The target is PxpB, a 5-oxoprolinase subunit from Bacillaceae.

Target sequence: MCVEIVPLGDSAITITFGNKIDEGIHQQIHQFLHVFRLHKVVGVFECVPAYTSISIFYDPAIITYSQLEKKVVSIYKSAMETPQIESYVYRIPVYYGGETGPDLRFIAQYNNISEQEVINNHANKEYLIHMIGFVAGFPYLGGLSHKISAPRLDKPRPKIAAGSVGIGGSQTGIYPAEVPSGWRIIGITPLRLFDSENENPSLLSAGNYVTFLPVDYEEFLTIKERIAVKKYEILSYKKGASGHECY

Starting minibinder sequence: QEYYELTREEKESLVRLAYEQSGGNAEGFFAFAEMFGLLQEEPYKEIIRKVFDGELTEEEIREYAAEFIRKYQ

A model of the two together, with the target as the first chain:
């Protein structure tokens, strides 16, 4: 078995799948978590995935560490023998630049390329969703092109708009709510990534992918209005399928 | 564009938010804290690099996260 299992305090267990950020390790985590949740292990109340590990929180009055460890080992073996679950790529419309993308020029200048080249490089990739924030659905993406990476802000911007899209170091992401930002902000999406009134409050989930779809300001406003009246459906396709055949 | 310093109260709130987003997972805590503009000074810049480059054990990452969280309680 290629995982390490250790206790985390009195009421959690950590399963470590590797020691560095790696897409294969993320696929194992995604696969394991999917199968584990299907077992609905009594006494477990949370599973929290990270870059290289999963933490499982349990009630020791209901299930012991030893019992949970045995189930984890069994489920891990089953998950690795089960066909890999399909991942989806969600197409996120983004208005780049302008007042809502103030750092686009900096990224371009820092990397000695045009603003349009930054947009093209940012949009021409499928980004793995490493993590989704537990409370507000903050997606944390990986796989940013080295051609458009740039250092974080020296001092954070105090308040950025919900939907802001940023670059920080070799990472990119979307801010679903207003918070301070240490990242360079290059655009904004009209999508609501988290809606507490929905049965599925988070639009995105870890183990799936995001790709960005550049839109101009008029199109951004049109999409925003369609979302407000609940007439916009996010486009998606299966990972590995043609980008033109979304079902 | 004006420079901005997070107040102590703002840092405390953002540390709590990063912790909540991560569900208490230490790797996740550093990812969200970074995203919120925390951890911009040494030694934390170097610690974050080590977390993401795989140079720290899970226990070391948890110890650093606890130390940072304790600083802003």
């Amino acid at each position: 078995m290629c995982v390490e299992i250790v206790p985390l305090g009195d009421s959690a267990i950590t399963i470590t799948f590797g020691n560095k950020i790696d897409e294969g390790i993320h696929q194992q985590i995604h696969q394991f978590l999917h199968v584990f949740r299907l077992h609905k292990v009594v006494g477990v109340f949370e599973c929290v995935p990270a870059y290289t590990s999963i933490s499982i929180f349990y009630d020791p009055a209901i299930i012991t560490y030893s019992q949970l460890e045995k189930k984890v080992v069994s489920i891990y073996k089953s998950a690795m023998e089960t066909p890999q679950i399909e991942s989806y790529v969600y197409r996120i419309p983004v208005y780049y630049g302008g007042e809502t993308g103030p750092d686009l020029r900096f990224i371009a200048q820092y990397n000695n390329i045009s603003e349009q080249e930054v947009i093209n490089n940012h949009a021409n990739k499928e980004y793995l969703i490493h993590m989704i924030g537990f409370v507000a659905g903050f997606p944390y993406l990986g796989g940013l092109s080295h051609k458009i990476s740039a250092p974080r802000l020296d001092k954070p911007r105090p308040k950025i708009a919900a939907g802001s899209v940023g670059i920080g170091g070799s990472q990119t992401g979307i801010y679903p709510a207003e918070v301070p930002s240490g990242w360079r902000i290059i655009g904004i999406t009209p999508l609501r990534l988290f809606d507490s009134e929905n049965e599925n409050p988070s639009l995105l989930s870890a183990g799936n992918y995001v790709t960005f779809l550049p839109v101009d300001y008029e199109e951004f406003l049109t999409i925003k209005e369609r979302i407000a009246v609940k007439k916009y459906e996010i486009l998606s396709y299966k990972k590995g399928a043609s980008g033109h055949e979304c079902y | 564009q004006e420079y901005y310093e997070l107040t102590r109260e703002e840092k405390e709130s953002l540390v709590r938010l990063a912790y909540e987003q991560s569900g208490g997972n230490a790797e996740g805590f550093f990812a969200f804290a970074e995203m919120f503009g925390l951890l911009q000074e040494e030694p934390y810049k170097e610690i974050i690099r080590k977390v993401f480059d795989g140079e720290l054990t899970e226990e070391e990452i948890r110890e650093y996260a606890a130390e940072f969280i304790r600083k802003y309680q």

All structures and outcomes here come from a prediction model rather than measurement, and real binding may differ.

The first round tested E58L, and predicted binding stayed about where it was. In the binder's fourth helix, Glu58 had only grazed the target's Thr16 and Ser53. Leucine settled against Thr16, but that small nonpolar contact apparently added little. The starting design remained the template, the best design so far and the base for the next mutation.

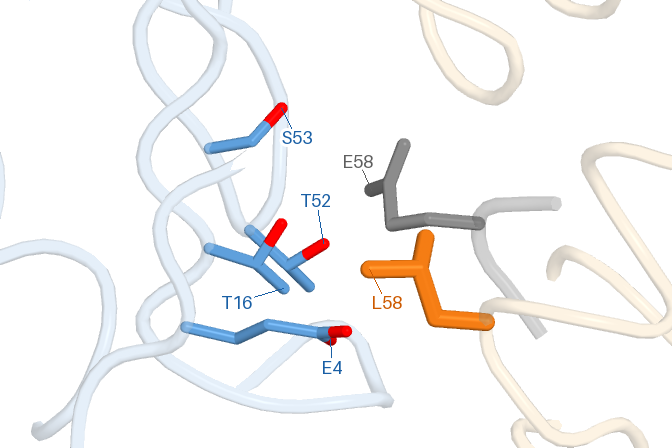
E58L beside the target's Thr16 and Ser53, with the old side chain in gray, the new one in orange and target residues in blue. In every panel, a dashed line is a polar contact in that particular model; the text follows the consensus of the predictions, so the two can differ.

The E5Q variant was predicted to bind the target worse. Glu5, in the binder's opening loop, had formed a salt bridge with the target's Lys155. Glutamine is similar in size but uncharged, and the model could not place this variant with confidence. Losing the charge pair was a plausible cause, though there were no reliable new contacts to check. Glu5 stayed.

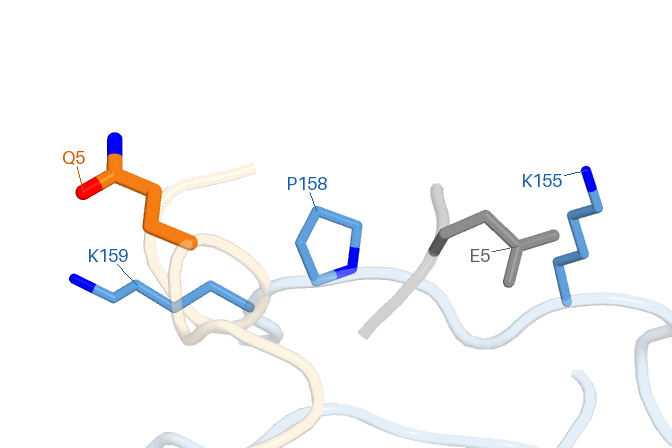
E5Q, with the variant overlaid on the earlier pose, near the target's Lys155, Pro158 and Lys159.

Round three evaluated Q21Y, and the result was a tighter predicted binder than the template. From the first helix, Gln21 had lain against the target's Gly133, Val135, Ala136 and Phe138 and hydrogen bonded to the backbone there. Tyrosine rested on the target's Pro176 instead, while the binder's Phe32 and Met35 both reached the target's Pro139. Aromatic rings pair well with proline, but the benefit may also have come from the wider rearrangement. Q21Y entered the template.

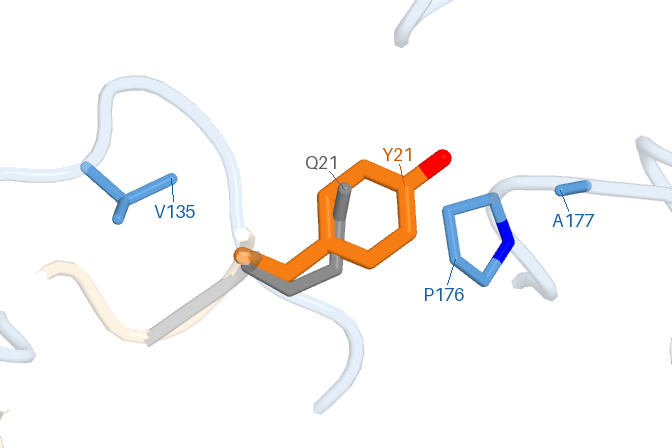
Q21Y, with the old binder overlaid on the new pose, near the target's Val135, Pro176 and Ala177.

In the F52E variant, the binder's modelled hold on the target was essentially unchanged. Phe52, in the third helix, had leaned on the target's Tyr51, whereas glutamate formed a salt bridge with the target's Arg152 and touched Gln171. Exchanging an aromatic contact for a charged one seemed an even trade, and the template kept Phe52.

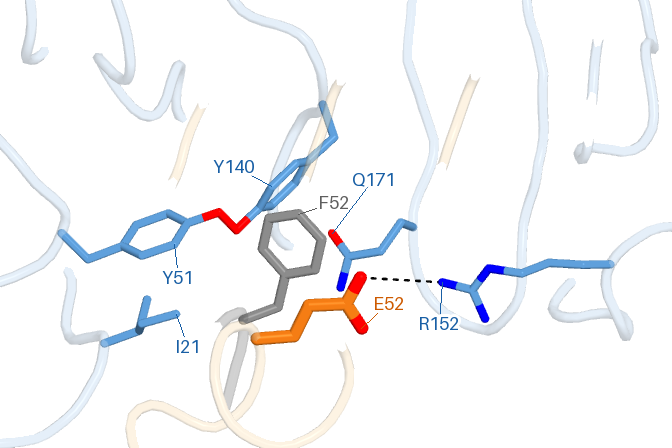
F52E among the target's Ile21, Tyr51, Tyr140, Arg152 and Gln171.

Set against the template, the M35L variant was a weaker binder in the prediction. Met35, in the second helix, had nestled against the target's Pro139, Tyr175 and Trp183, with its backbone hydrogen bonded to Tyr175 and Gly182. Leucine kept much of this, but exchanged Pro139 for Tyr140 and lost the Gly182 bond. Its branched side chain may have fitted less well than the slender, flexible methionine, which was retained.

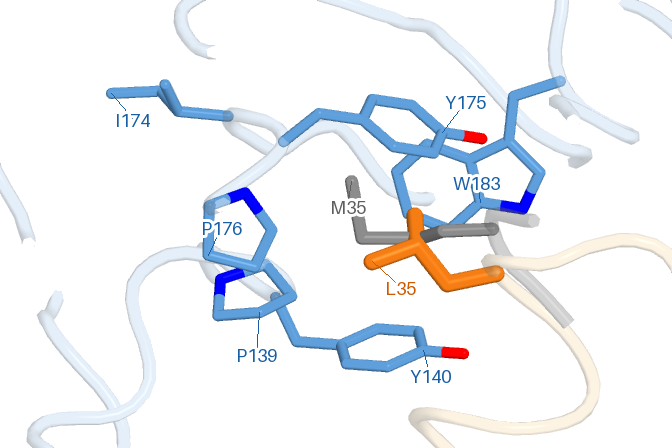
M35L with the target's Pro139, Tyr140, Tyr175 and Trp183.

With E2L, computed binding held steady. Glu2, near the start of the binder, had merely brushed the target's loop from Pro156 to Pro158, and leucine only skimmed Pro158. Neither side chain seemed engaged enough to matter, so the template stood.

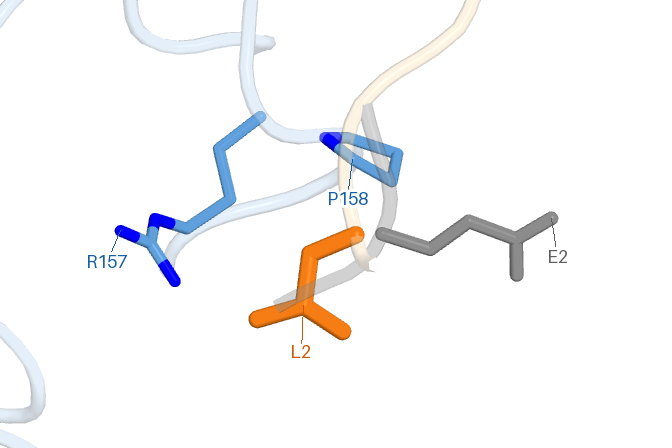
E2L near the target's Arg157 and Pro158.

The R62H variant was expected to bind about as well as the template. Arg62 had stretched from the fourth helix to the target's Leu8, while the shorter histidine found no lasting partner. The Leu8 contact was probably worth little, and the mutation was not carried forward.

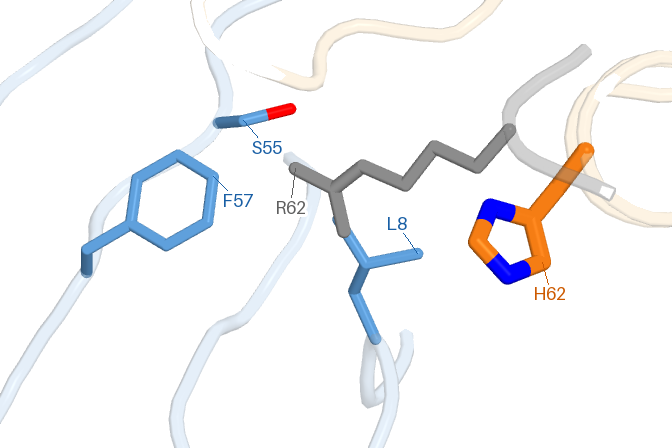
R62H with the target's Leu8, Ser55 and Phe57.

Next came A31Y, which gave a tighter binder than the template in the model. Ala31, in the second helix, had contacted only the target's Tyr140. Tyrosine stayed against that residue, extended to the target's Gln171 and Trp183, and hydrogen bonded to the backbone of Thr172. The large ring likely filled space that alanine had left open, with its hydroxyl as a polar anchor. The binder's Glu34 also gained hydrogen bonds to the target's Arg152 and Gln171. A31Y joined Q21Y in the template.

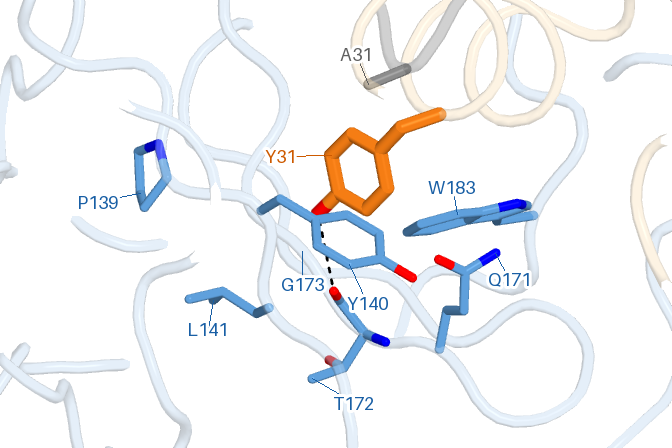
A31Y among the target's Tyr140, Gln171, Thr172 and Trp183.

In the L6I variant, the predicted grip on the target was much the same. Leu6, in the opening loop, had touched the target's Pro156 and Pro180, and isoleucine kept only Pro156. New contacts from the binder's Tyr4 to the target's Arg157 and Pro158 may have offset this and the loss of some hydrogen bonds elsewhere. Leu6 remained.

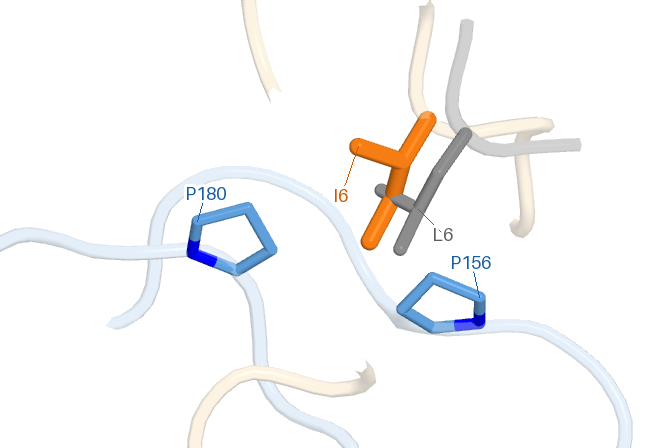
L6I beside the target's Pro156 and Pro180.

Compared with the template, L14I made a weaker predicted binder. Leu14, in the first helix, had pressed against the target's Val179 and Pro180, but isoleucine made no consistent contact. The binder's Leu6 also let go of that proline, and its Tyr31 lost the bond to the target's Thr172. Isoleucine branches closer to the backbone, which may have kept it from this nonpolar patch and shifted the binder. The mutation was dropped.

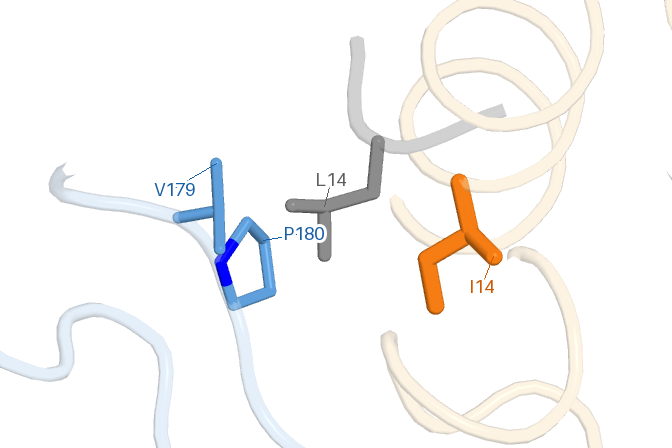
L14I beside the target's Val179 and Pro180.

For L38T, modelled binding stayed level. Leu38, in the loop after the second helix, had hydrogen bonded to the target's Arg152 through its backbone, while threonine had no persistent contact. Meanwhile the binder's Tyr3 picked up the target's Leu153 and Arg157, perhaps in compensation. The template was left as it was.

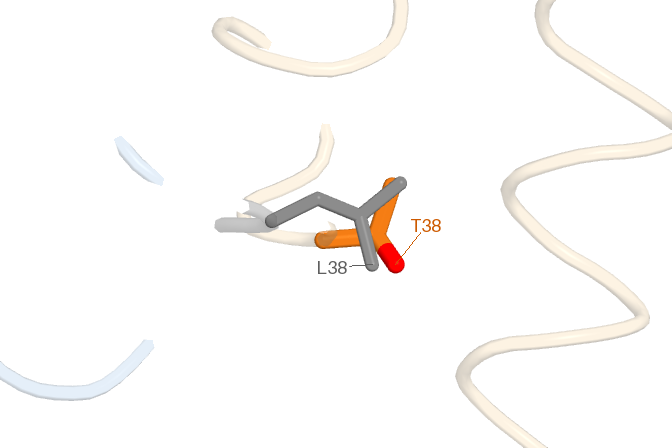
L38T, with no target residue close enough to be drawn.

The M35F variant was predicted to bind the target far worse. In this template, Met35 had fitted against the target's Gly173, Tyr175 and Trp183, still with backbone bonds to Tyr175 and Gly182. With phenylalanine, no trustworthy bound arrangement emerged. Taken together with M35L, this suggested a site that needed a particular shape as well as a hydrophobic side chain, and that tolerated a rigid ring even less than a branch. Met35 stayed again.

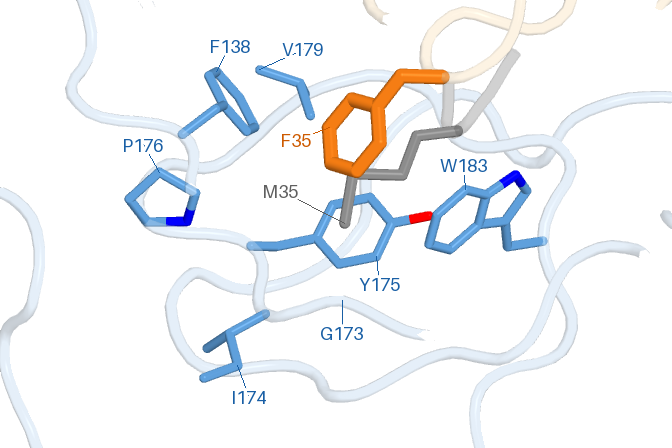
M35F among the target's Phe138, Gly173, Tyr175 and Trp183.

Round thirteen examined Y21F, and the resulting binder was computed to be about as tight as the template. Tyr21 had rested on the target's Pro176. Phenylalanine kept that contact and added the target's Ala136, Ala177 and Phe194, although the binder's Tyr31 and Glu34 lost touch with the target's Gln171. The hydroxyl at position 21 appeared dispensable, but with no clear gain the template kept tyrosine.

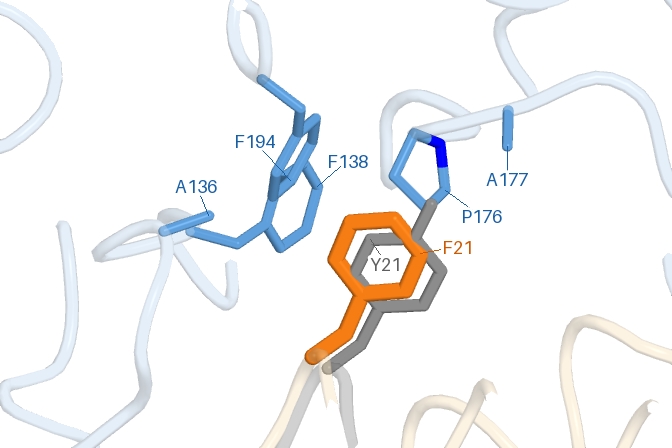
Y21F with the target's Ala136, Pro176, Ala177 and Phe194.

In the E34D variant, the binder's predicted hold on the target was stronger. Glu34, in the second helix, had made a salt bridge with the target's Arg152 and a hydrogen bond to Gln171. Aspartate preserved the bridge and traded Gln171 for the target's Trp183, which it both touched and hydrogen bonded. Being one carbon shorter, it probably held the same charge where it could serve arginine and tryptophan together. E34D was added to the template.

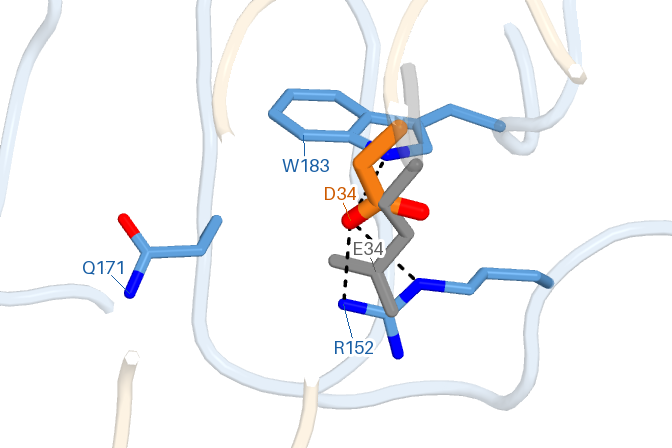
E34D with the target's Arg152, Gln171 and Trp183.

The Y21Q variant, set against this template, was a stronger binder in the model. Restoring glutamine gave up the target's Pro176 and recovered Gly133, Val135, Ala136 and Phe138, along with the backbone pairing to Phe134. Gln21 now hydrogen bonded to the target's backbone at Gly137 and Phe138, where originally it had used Ala136. Round three had favored the opposite swap, so the preference seemed to depend on context. Tyr31 and Asp34 had both arrived since, and their separate influence on it was not tested. Gln21 went back into the template.

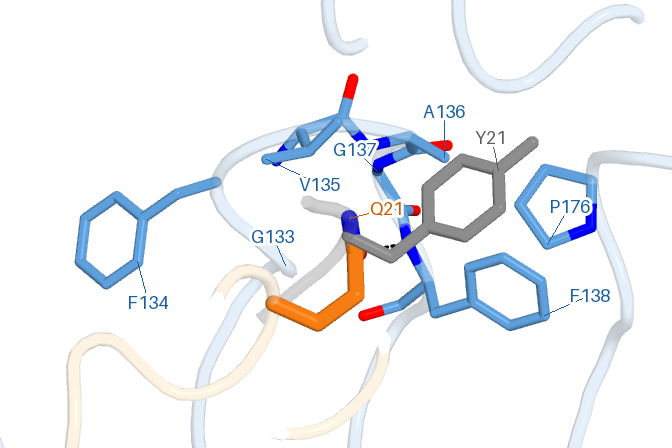
Y21Q alongside the target's Gly133 to Phe138 stretch and Pro176.

With F36Y, predicted binding went down. Phe36, in the second helix, had sat against the target's Phe138 and Val179. Tyrosine kept Val179 but left Phe138 for Tyr175 and Pro176, and the binder's Gln21 lost its close fit with the target's Gly133, Val135 and Ala136. The added hydroxyl may have been hard to accommodate in this nonpolar spot, disturbing the neighboring contacts. Phe36 was retained.

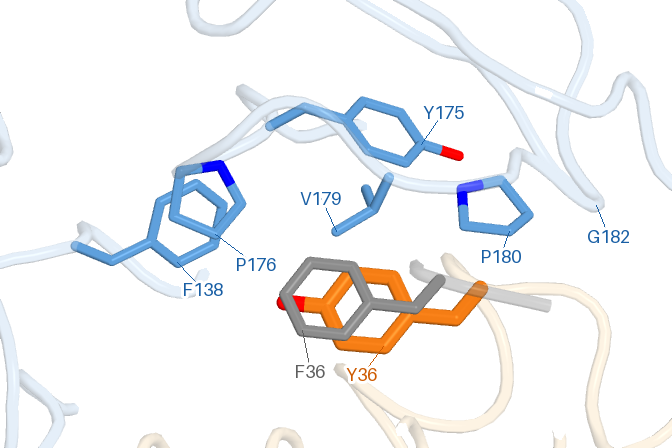
F36Y among the target's Phe138, Tyr175, Pro176 and Val179.

The best design of the series was therefore the one from round fifteen. It differed from the start only by A31Y and E34D, and it was predicted to bind far better.

Final sequence: QEYYELTREEKESLVRLAYEQSGGNAEGFFYFADMFGLLQEEPYKEIIRKVFDGELTEEEIREYAAEFIRKYQ

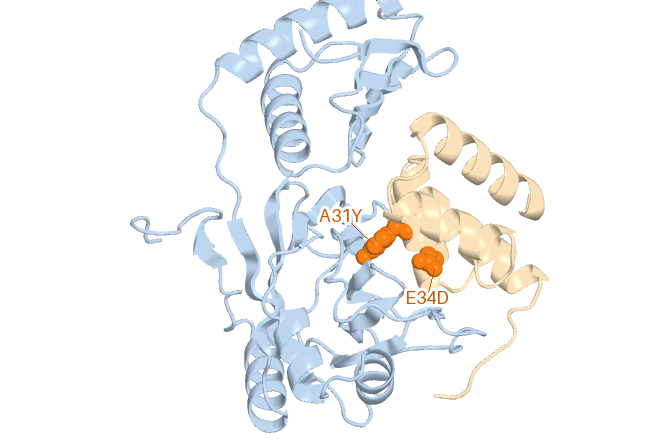
The whole final complex, with the target in pale blue, the binder in pale orange and the side chains from A31Y and E34D as orange spheres.

Overall, the predictions favored a binder whose second helix fitted closely around the target's Phe138, Tyr140, Tyr175 and Trp183. At binder position 31 they preferred tyrosine to alanine, a large ring able to hydrogen bond to the target's backbone. Position 34 did best with a short acidic side chain reaching both Arg152 and Trp183 on the target, position 35 with flexible methionine, and position 36 with a plain phenyl ring.

Outside that helix, the model favored leucine at binder position 14 against the target's Pro180, and a negative charge at position 5 facing the target's Lys155. Once the binder had Tyr31 and Asp34, it preferred glutamine at 21, bonded to the target's backbone. The single substitutions tried at binder positions 2, 6, 38, 52, 58 and 62 made little difference. The changes to avoid, according to the predictions, all looked conservative on paper: removing the charge at 5, moving the branch at 14, adding a hydroxyl at 36, and putting a branch or, above all, a ring at 35.